Researcher: The surface under discussion belongs to a bacterial N-acetyltransferase. The binder, a nanobody, covers a patch built from neighbouring strands, the loops beside them and a short stretch of helix. It mixes greasy and aromatic side chains with charged ones and exposed backbone. The two starting chains are below, each numbered straight through from its first residue, so the nanobody numbers follow no antibody scheme.

Target, N-acetyltransferase: MSSDEITITNNPEKGRYETTVDGKLALLEYRDAGGQRYYTHTEVPPALEGRGIGSRLACAALDEAQAQQLSIVPLCPFVRSYIDRHPEYKPLVKF

Starting nanobody: QVQLVETGGGLVQAGGSLRLSCAASGNVSNIFILGWYRQAPGKQRELVAAISSKGNTAYADSVQGRFTISRDNAKNAVYLQMNSLTPEDTAVYFCNALAPVPTRHSGLLQYWGQGTQVTVSS

Here is the predicted structure of the unmutated complex.
């Protein structure tokens, strides 16, 4: 039995992917302009570090960008590192 | 409205350097992302580099390690240091600013400069 299901949701009103775990909010912020999605900030509270939550946020964001064929700009250092480790997302970076 | 004015373009020999500057004026208090794009003849405009208000950067693979974007938030200015230039860098370079839409949309307003020509000769 596992009660640790993590659900990532896209909150377009706030421009972020988010999840709440143990009452603490983790997020990946984005802004859209000109057909591009700019990933600008990732924040995982220190108490939630080491659980892979940042990677879950990045995966959800990049999978949605891939499904929608968005062009992305990874300004966020975490997302940039994630793409370096998961090069299947590199075609989304259409500089 | 926001106005962007680029300076620093010109003719340079391969291997040389240029520094582009862009000053933003007008209603500039909320500029979120500043960037440089370029367009060579017959090609689509492409992002060269972008920088957030927090100083995080992104670069096109073709310029990584040779170009450095920076910003001065107090002056609402963005700069592009271009080193080790090659003829493939020849293009019109455009300054770009992204600001929040006032009506609470999730999107950004895009503003463009008029462009400055960079020509790299062999």
């Amino acid at each position: 039995m596992s009660s640790d299901e993590i659900t990532i949701t896209n909150n377009p009103e706030k421009g972020r992917y988010e999840t709440t775990v143990d009452g603490k909010l983790a997020l990946l912020e984005y802004r859209d302009a000109g057909g591009q999605r700019y990933y600008t900030h990732t924040e995982v509270p220190p108490a939630l570090e080491g659980r892979g939550i940042g990677s879950r946020l990045a995966c959800a964001a990049l999978d949605e960008a891939q499904a929608q064929q968005l062009s992305i700009v990874p300004l966020c250092p975490f997302v940039r590192s994630y793409i370096d480790r998961h090069p299947e997302y590199k075609p989304l970076v259409k500089f | 409205q926001v106005q962007l004015v680029e300076t620093g373009g010109g003719l340079v020999q391969a291997g040389g350097s240029l520094r582009l500057s862009c000053a933003a004026s007008g209603n500039v208090s909320n500029i979120f992302i500043l960037g440089w794009y370029r367009q060579a003849p017959g090609k689509q405009r492409e992002l060269v580099a972008a920088i957030s208000s927090k100083g995080n950067t992104a670069y096109a693979d073709s310029v990584q390690g040779r170009f450095t974007i920076s910003r001065d938030n107090a002056k609402n200015a963005v700069y592009l240091q271009m080193n080790s230039l090659t003829p493939e860098d020849t293009a019109v370079y455009f300054c770009n600013a992204l600001a929040p839409v006032p009506t609470r949309h999730s999107g950004l307003l895009q503003y463009w400069g008029q462009g400055t020509q960079v020509t790299v000769s062999s």

What holds them together?

Modeller: All three CDRs and some framework take part. In CDR1, binder F32 lies against target R31 and T40, and I33 against target Y38 and L75. In CDR2, N56 rests on target P77, A58 meets target F95, and the backbone of T57 hydrogen-bonds to target R80. In CDR3, L98 covers target A33 and Y38, while L108 sits on target R31 and A33 and pairs backbone to backbone with target D32. Framework residues Y37, L47 and A60 add contacts with target Q36, Y38, V73 and F95. The structures here are modelled, and every effect on binding is a prediction drawn from them, not a measurement.

Researcher: Take the starting design as the baseline. What does the double mutant T57Y plus A58F do in CDR2?

Modeller: T57 offers its backbone to target R80, and A58 is a small contact on target F95. The mutant is predicted to bind about as well as the baseline, which stays in place. Y57 keeps the backbone bond. F58 reaches target V73, P74 and V93, and binder D61 gains a salt bridge with target K90, but F32 loses target R31 and A60 loses target F95. Gains and losses plausibly offset each other.

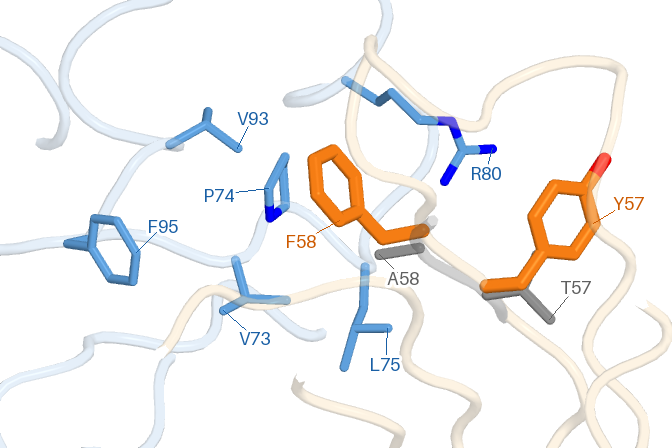
T57Y and A58F with target residues V73, P74, L75, R80, V93 and F95; old side chains are gray, new ones orange and the target's residues blue. Each close-up shows one of several predicted models, with close polar atoms joined by dashes; the text counts only contacts that most of the models share.

Researcher: And I51L, also in CDR2?

Modeller: I51 sits at the edge of the interface, with only light contact to target L75. This change leaves predicted affinity essentially level, so the baseline is unchanged. L51 makes the same light contact. Swapping one greasy side chain for another of equal size probably alters little here.

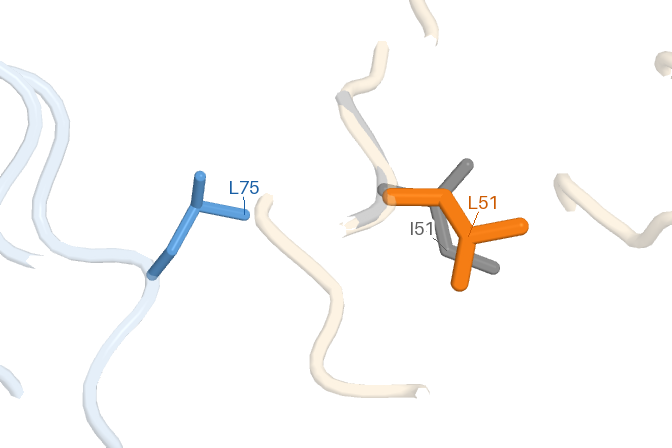
I51L beside target residue L75.

Researcher: Now A58M alone, against the same baseline.

Modeller: The alanine's one clear contact is target F95. M58 makes a far poorer predicted binder, and the change is dropped. Yet the contact list grows: M58 touches target V73, P74 and F95, and binder E46 now leans on F95 too. The contacts don't explain the drop. One inference is that fitting a longer, flexible side chain costs more than its extra contacts return.

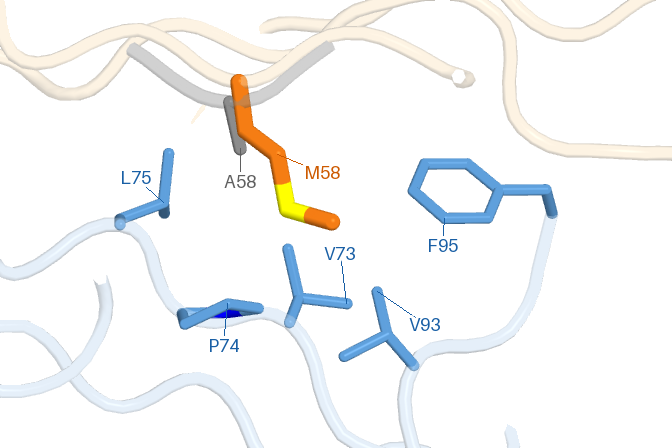
A58M with target residues V73, P74, L75, V93 and F95.

Researcher: What about K54Y together with Y59F?

Modeller: Both are peripheral CDR2 positions: K54 brushes target H41, and Y59 brushes target F95. The pair is expected to reduce affinity, so the baseline carries on without it. Y54 shifts to light contact with target E29 and T40, F59 stays near F95, and A58 picks up target L75. Losing the lysine's positive charge may matter, but the two changes aren't separated.

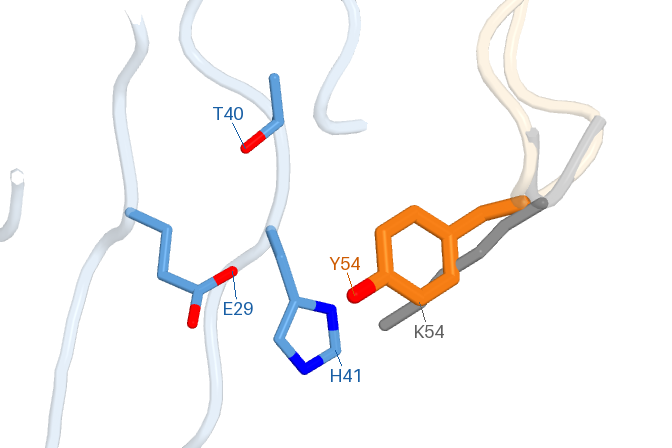
K54Y with target residues E29, T40 and H41.

Researcher: Next, I33Y in CDR1 with L98I in CDR3.

Modeller: These two share a neighbour. I33 lies on target Y38 and L75, and L98 on target A33 and Y38. Together the changes are expected to reduce affinity greatly, and neither is kept. The model settles on no reliable placement for the mutant, so its new contacts can't be read. A bulkier, more polar tyrosine may suit this greasy spot badly, but L98I could be equally responsible.

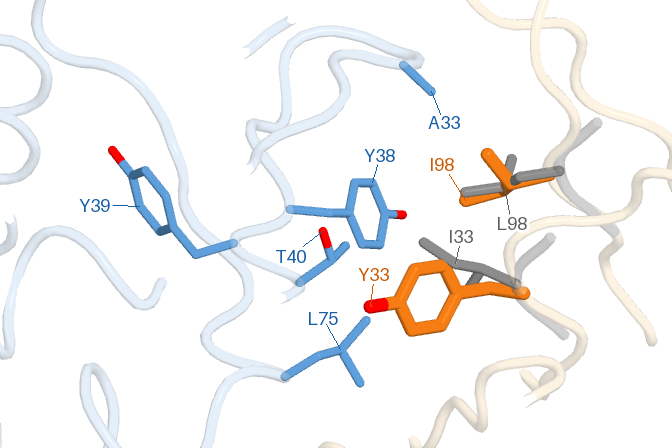
I33Y and L98I laid onto the earlier design's pose, with target residues A33, Y38, Y39, T40 and L75.

Researcher: Back to CDR2 for T57L as a single change.

Modeller: T57's listed contact is its backbone hydrogen bond to target R80, which doesn't depend directly on the side chain. Even so, T57L is a poorer predicted binder, and the baseline keeps its threonine. L57 preserves that same bond, so the contacts give no reason. The loss of a polar hydroxyl is a possible one.

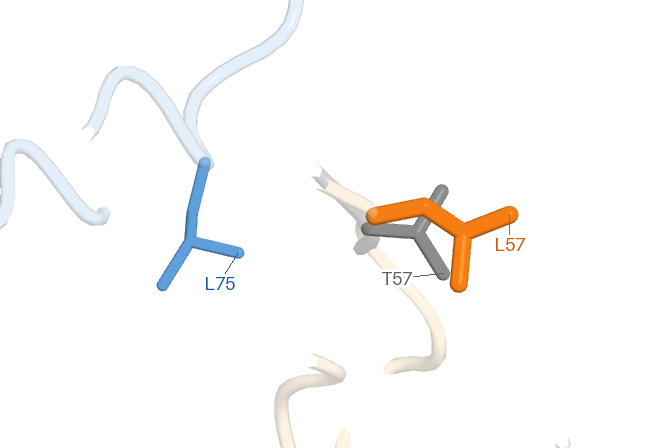
T57L near target residue L75.

Researcher: I33V with P100G?

Modeller: I33 covers target Y38 and L75 from CDR1, while P100 in CDR3 only skims target R31. This mutant also ranks as a poorer predicted binder, by a plain margin, and is set aside. V33 still rests on both Y38 and L75, whereas G100 has no steady contact with the target. Valine fills slightly less space and glycine has no side chain to offer, so either could contribute.

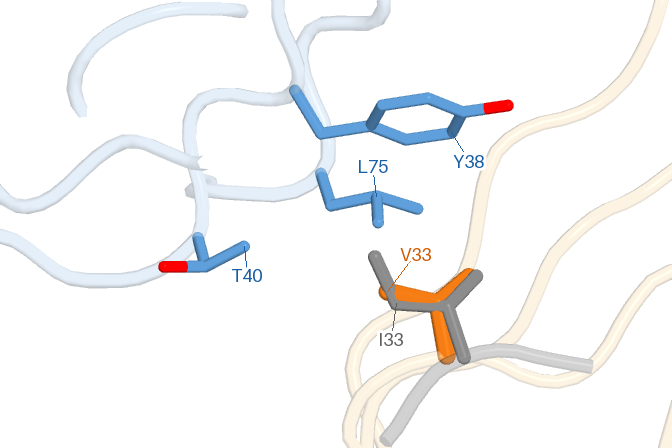
I33V with target residues Y38, T40 and L75.

Researcher: Then L108F plus Q110R, both in CDR3.

Modeller: L108 is central: it sits on target R31 and A33 and shares a backbone pairing with target D32. Q110 lightly touches target G34. The double mutant is a far poorer predicted binder and goes no further. Its placement is too uncertain for any new contacts to be trusted. Phenylalanine's bulk at 108 is one suspect, and a new positive charge in the region of target R31 is another.

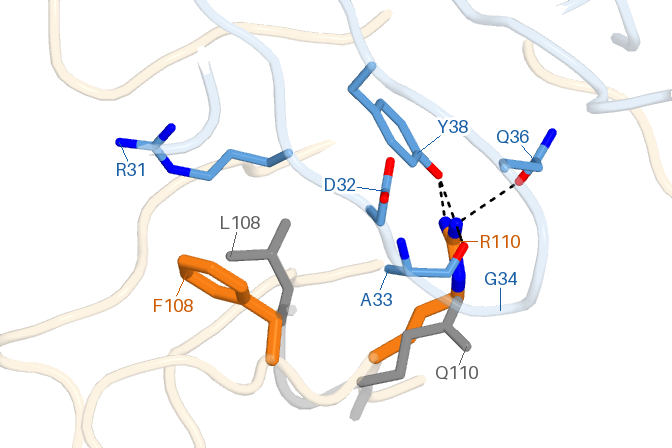
L108F and Q110R with target residues R31, D32, A33, G34, Q36 and Y38.

Researcher: Try a different side chain there: L108M, with Y59F alongside.

Modeller: L108 has the contacts just described, and Y59 grazes target F95. Predicted affinity stays about where it was, so the baseline doesn't move. M108 still lies on target R31 and A33, though the backbone pairing with D32 is no longer listed. F59 grazes F95 as before. Methionine is greasy and flexible, which may let it cover the same surface.

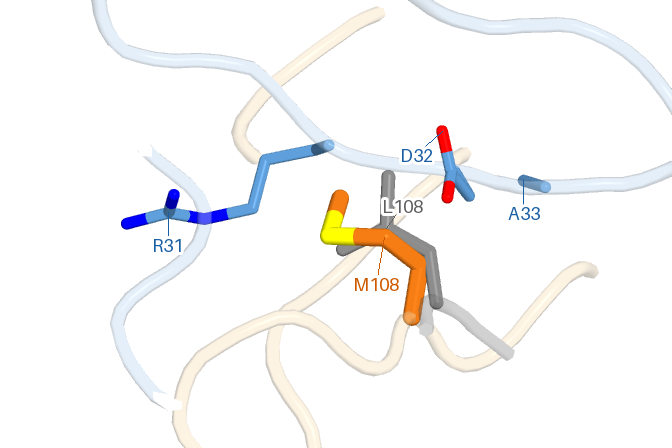
L108M with target residues R31, D32 and A33.

Researcher: A58L with L98I?

Modeller: A58 meets target F95, and L98 lies over target A33 and Y38. The outcome is a large predicted loss of affinity, and both original residues stay. No dependable pose emerges, so the model can't show what L58 or I98 would touch. Extra bulk at 58 and a branched side chain at 98 are both plausible causes, and this mutant can't tell them apart.

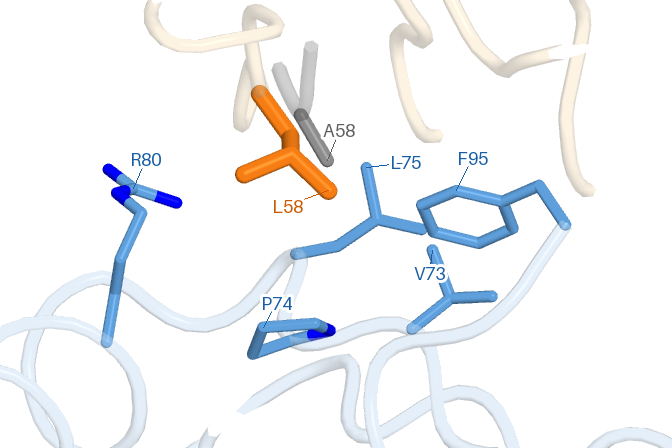
A58L with target residues V73, P74, L75, R80 and F95.

Researcher: What if L108F is paired with S106D instead?

Modeller: S106 makes slight contact with target P12, R31 and D32, next to L108's larger footprint on R31, A33 and D32. Again the mutant is expected to bind far more weakly, and the baseline stands. The model is again unsure of the placement. An aspartate near target D32 could suffer charge repulsion, and F108 may simply be too bulky, but the blame can't be divided.

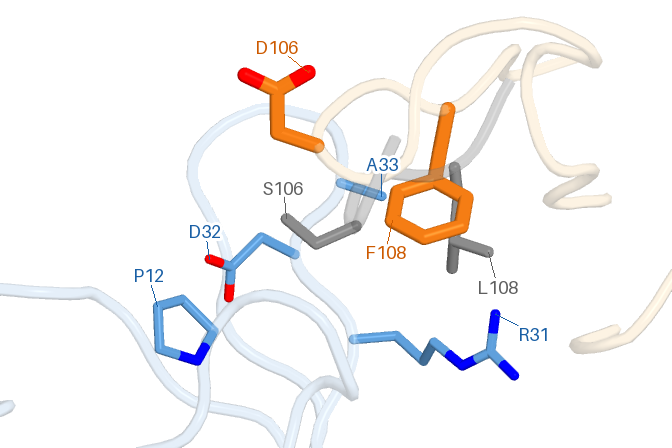
S106D and L108F with target residues P12, R31, D32 and A33.

Researcher: Y59S on its own?

Modeller: Y59 has only a glancing contact with target F95. Cutting it down to serine makes no real difference to predicted affinity, and the baseline remains as it is. S59 still grazes F95, and binder H105 comes to rest on target E13. A side chain that contributes so little contact can probably be shortened at little cost.

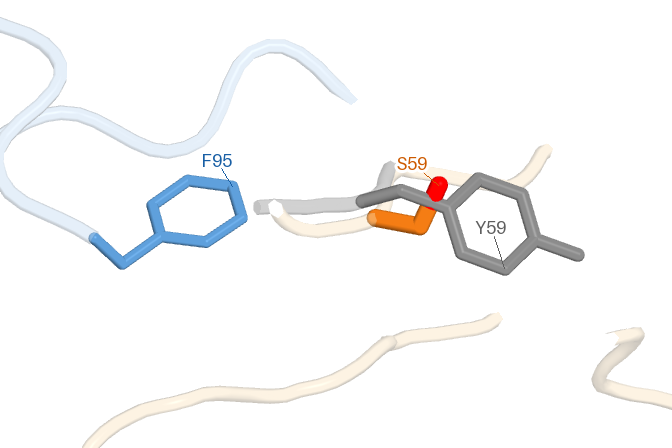
Y59S beside target residue F95.

Researcher: And A58W, the largest side chain at that position?

Modeller: The starting point is again alanine against target F95. Tryptophan gives a poorer predicted binder, so A58 stays. W58 spreads over target V73, P74, V93 and F95, a much wider contact than alanine's. As with methionine, more contact doesn't bring better predicted binding, perhaps because the bulk is costly to accommodate.

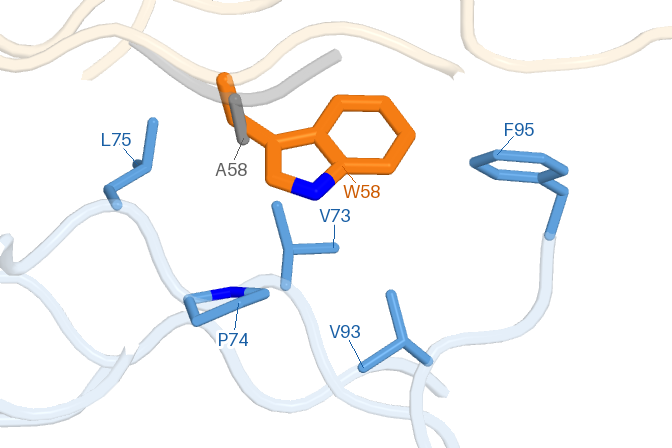
A58W with target residues V73, P74, L75, V93 and F95.

Researcher: N56D, a small change at the tip of CDR2?

Modeller: N56 rests on target P77, in the helix. N56D is a better predicted binder, and it becomes the new baseline. D56 keeps its place on P77, while binder K54 gains a side-chain hydrogen bond to the backbone of target T40. That added bond is a plausible source of the gain, though the contacts don't show why aspartate brings it about.

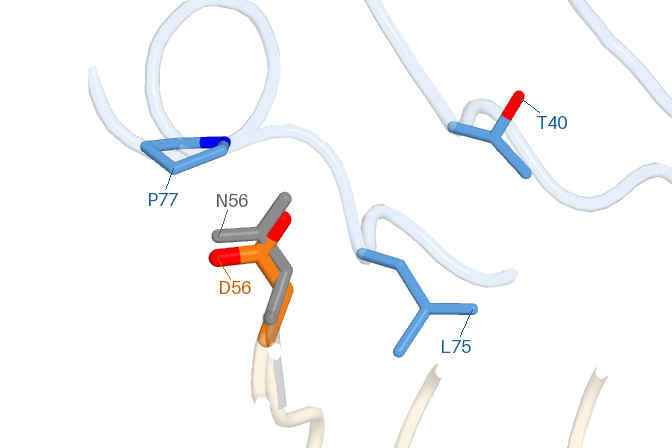
N56D with target residues T40, L75 and P77.

Researcher: With D56 in the baseline, what do H105S and L108V do in CDR3?

Modeller: H105 lies against target E13 and K14 and gives a backbone hydrogen bond to target R31. L108 covers R31 and A33 and pairs with the backbone of D32. The double mutant is expected to enhance affinity, so both changes join D56 in the baseline. V108 keeps R31 and A33. S105 only skims E13, S106 moves onto R31, and the backbone pairings with D32 from 106 and 108 disappear. Smaller side chains may let the loop settle more easily, but the contacts alone don't account for the gain, nor say which change brings it.

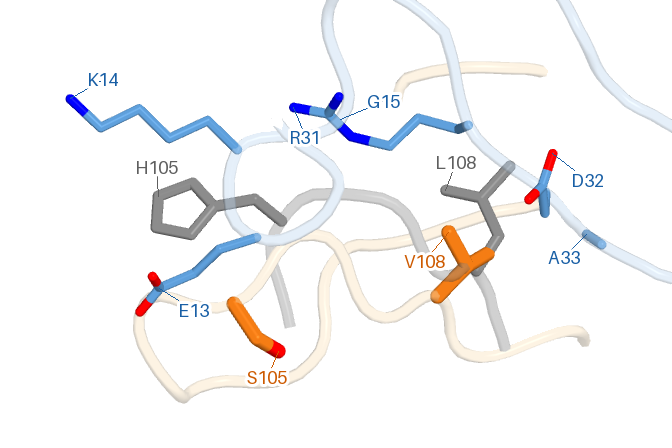
H105S and L108V with target residues E13, K14, G15, R31, D32 and A33.

Researcher: T57I against this newer baseline?

Modeller: T57 still holds target R80 through its backbone. The isoleucine mutant is a poorer predicted binder, and threonine is retained. I57 makes the same backbone bond, so the visible contacts again fail to explain the result. Like leucine, isoleucine lacks threonine's hydroxyl, which may be what counts.

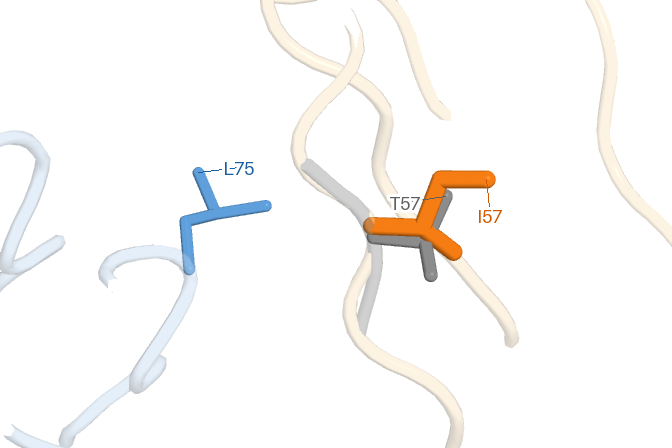
T57I near target residue L75.

Researcher: P100R with Q110E?

Modeller: In the current baseline P100 has no lasting contact with the target, and Q110 lightly touches target A33 and G34. The pair makes a better predicted binder, and both changes are carried forward. E110 now rests on A33 and its side chain hydrogen-bonds to the backbone of G34, while the backbone of S105 bonds to target R31. R100, however, sits close to R31, and two positive charges should repel. The gain more likely comes from the E110 side, though no single mutant confirms that.

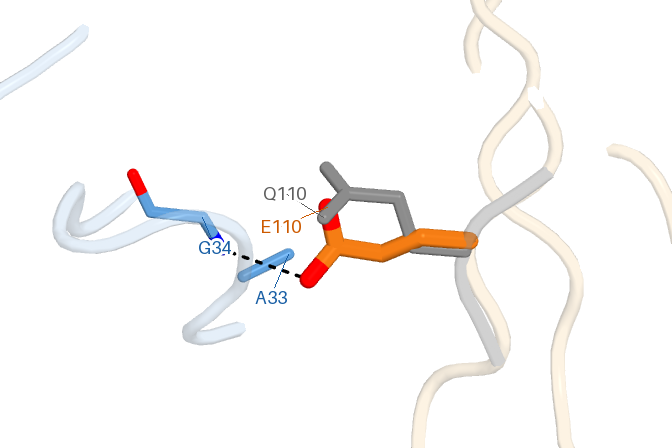
Q110E with target residues A33 and G34.

Researcher: From that baseline, D56E with A58G?

Modeller: D56 rests on target P77, and A58 lightly touches target V73, P74, L75 and F95. This mutant is a far poorer predicted binder, so D56 and A58 both stay. E56 still reaches P77, but G58 keeps only light contact with L75 and F95. Binder Y37 loses its bond to target Q36, and K54 loses the one to the backbone of T40. Those lost bonds fit the decline, but the longer acid and the missing methyl group can't be judged separately.

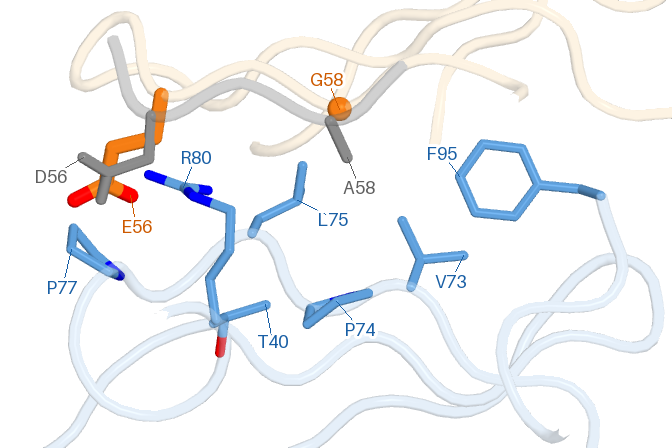
D56E and A58G with target residues T40, V73, P74, L75, P77, R80 and F95.

Researcher: Which design stands at the end?

Modeller: The baseline that enters that comparison also leaves it. It carries N56D, P100R, H105S, L108V and Q110E, and is predicted to bind far better than the starting nanobody.

Final nanobody: QVQLVETGGGLVQAGGSLRLSCAASGNVSNIFILGWYRQAPGKQRELVAAISSKGDTAYADSVQGRFTISRDNAKNAVYLQMNSLTPEDTAVYFCNALARVPTRSSGVLEYWGQGTQVTVSS

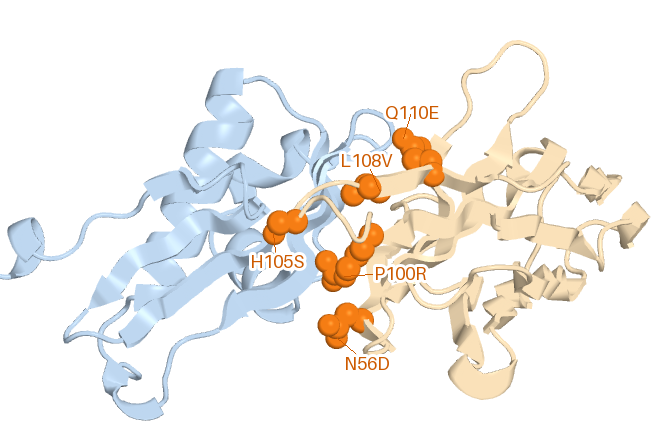
The whole final complex, target pale blue and binder pale orange, with the side chains that differ from the start as orange spheres.

Researcher: So what does this target want from a binder?

Modeller: In CDR1 and the middle of the patch, the predictions favor greasy side chains of moderate size: I33 on target Y38 and L75, L98 on A33 and Y38. Every mutant altering either one does worse, though always with a second change present.

Researcher: And CDR2?

Modeller: Keep 58 small, but not empty. Methionine and tryptophan lose alone, leucine and glycine lose in company, and phenylalanine only breaks even beside T57Y. Threonine is favored at 57 over leucine or isoleucine, while its backbone holds target R80. Aspartate is favored at 56, on P77. Lysine at 54 can bond to T40 and H41 in the final model, and its one replacement, made alongside Y59F, does worse. Positions 51 and 59 look tolerant.

Researcher: What about CDR3?

Modeller: At 108, a compact or flexible greasy residue suits target R31 and A33. Valine appears in a winning pair and methionine in a neutral one, whereas both mutants with phenylalanine fall far behind. Glutamate at 110 looks useful for reaching the backbone of G34, and serine at 105 and 106 fits beside E13 and R31. Arginine at 100 is the doubtful passenger, since it faces a like charge. Above all, avoid judging a change by contact count: at position 58, larger side chains touch more of the target and are still not predicted to bind it better.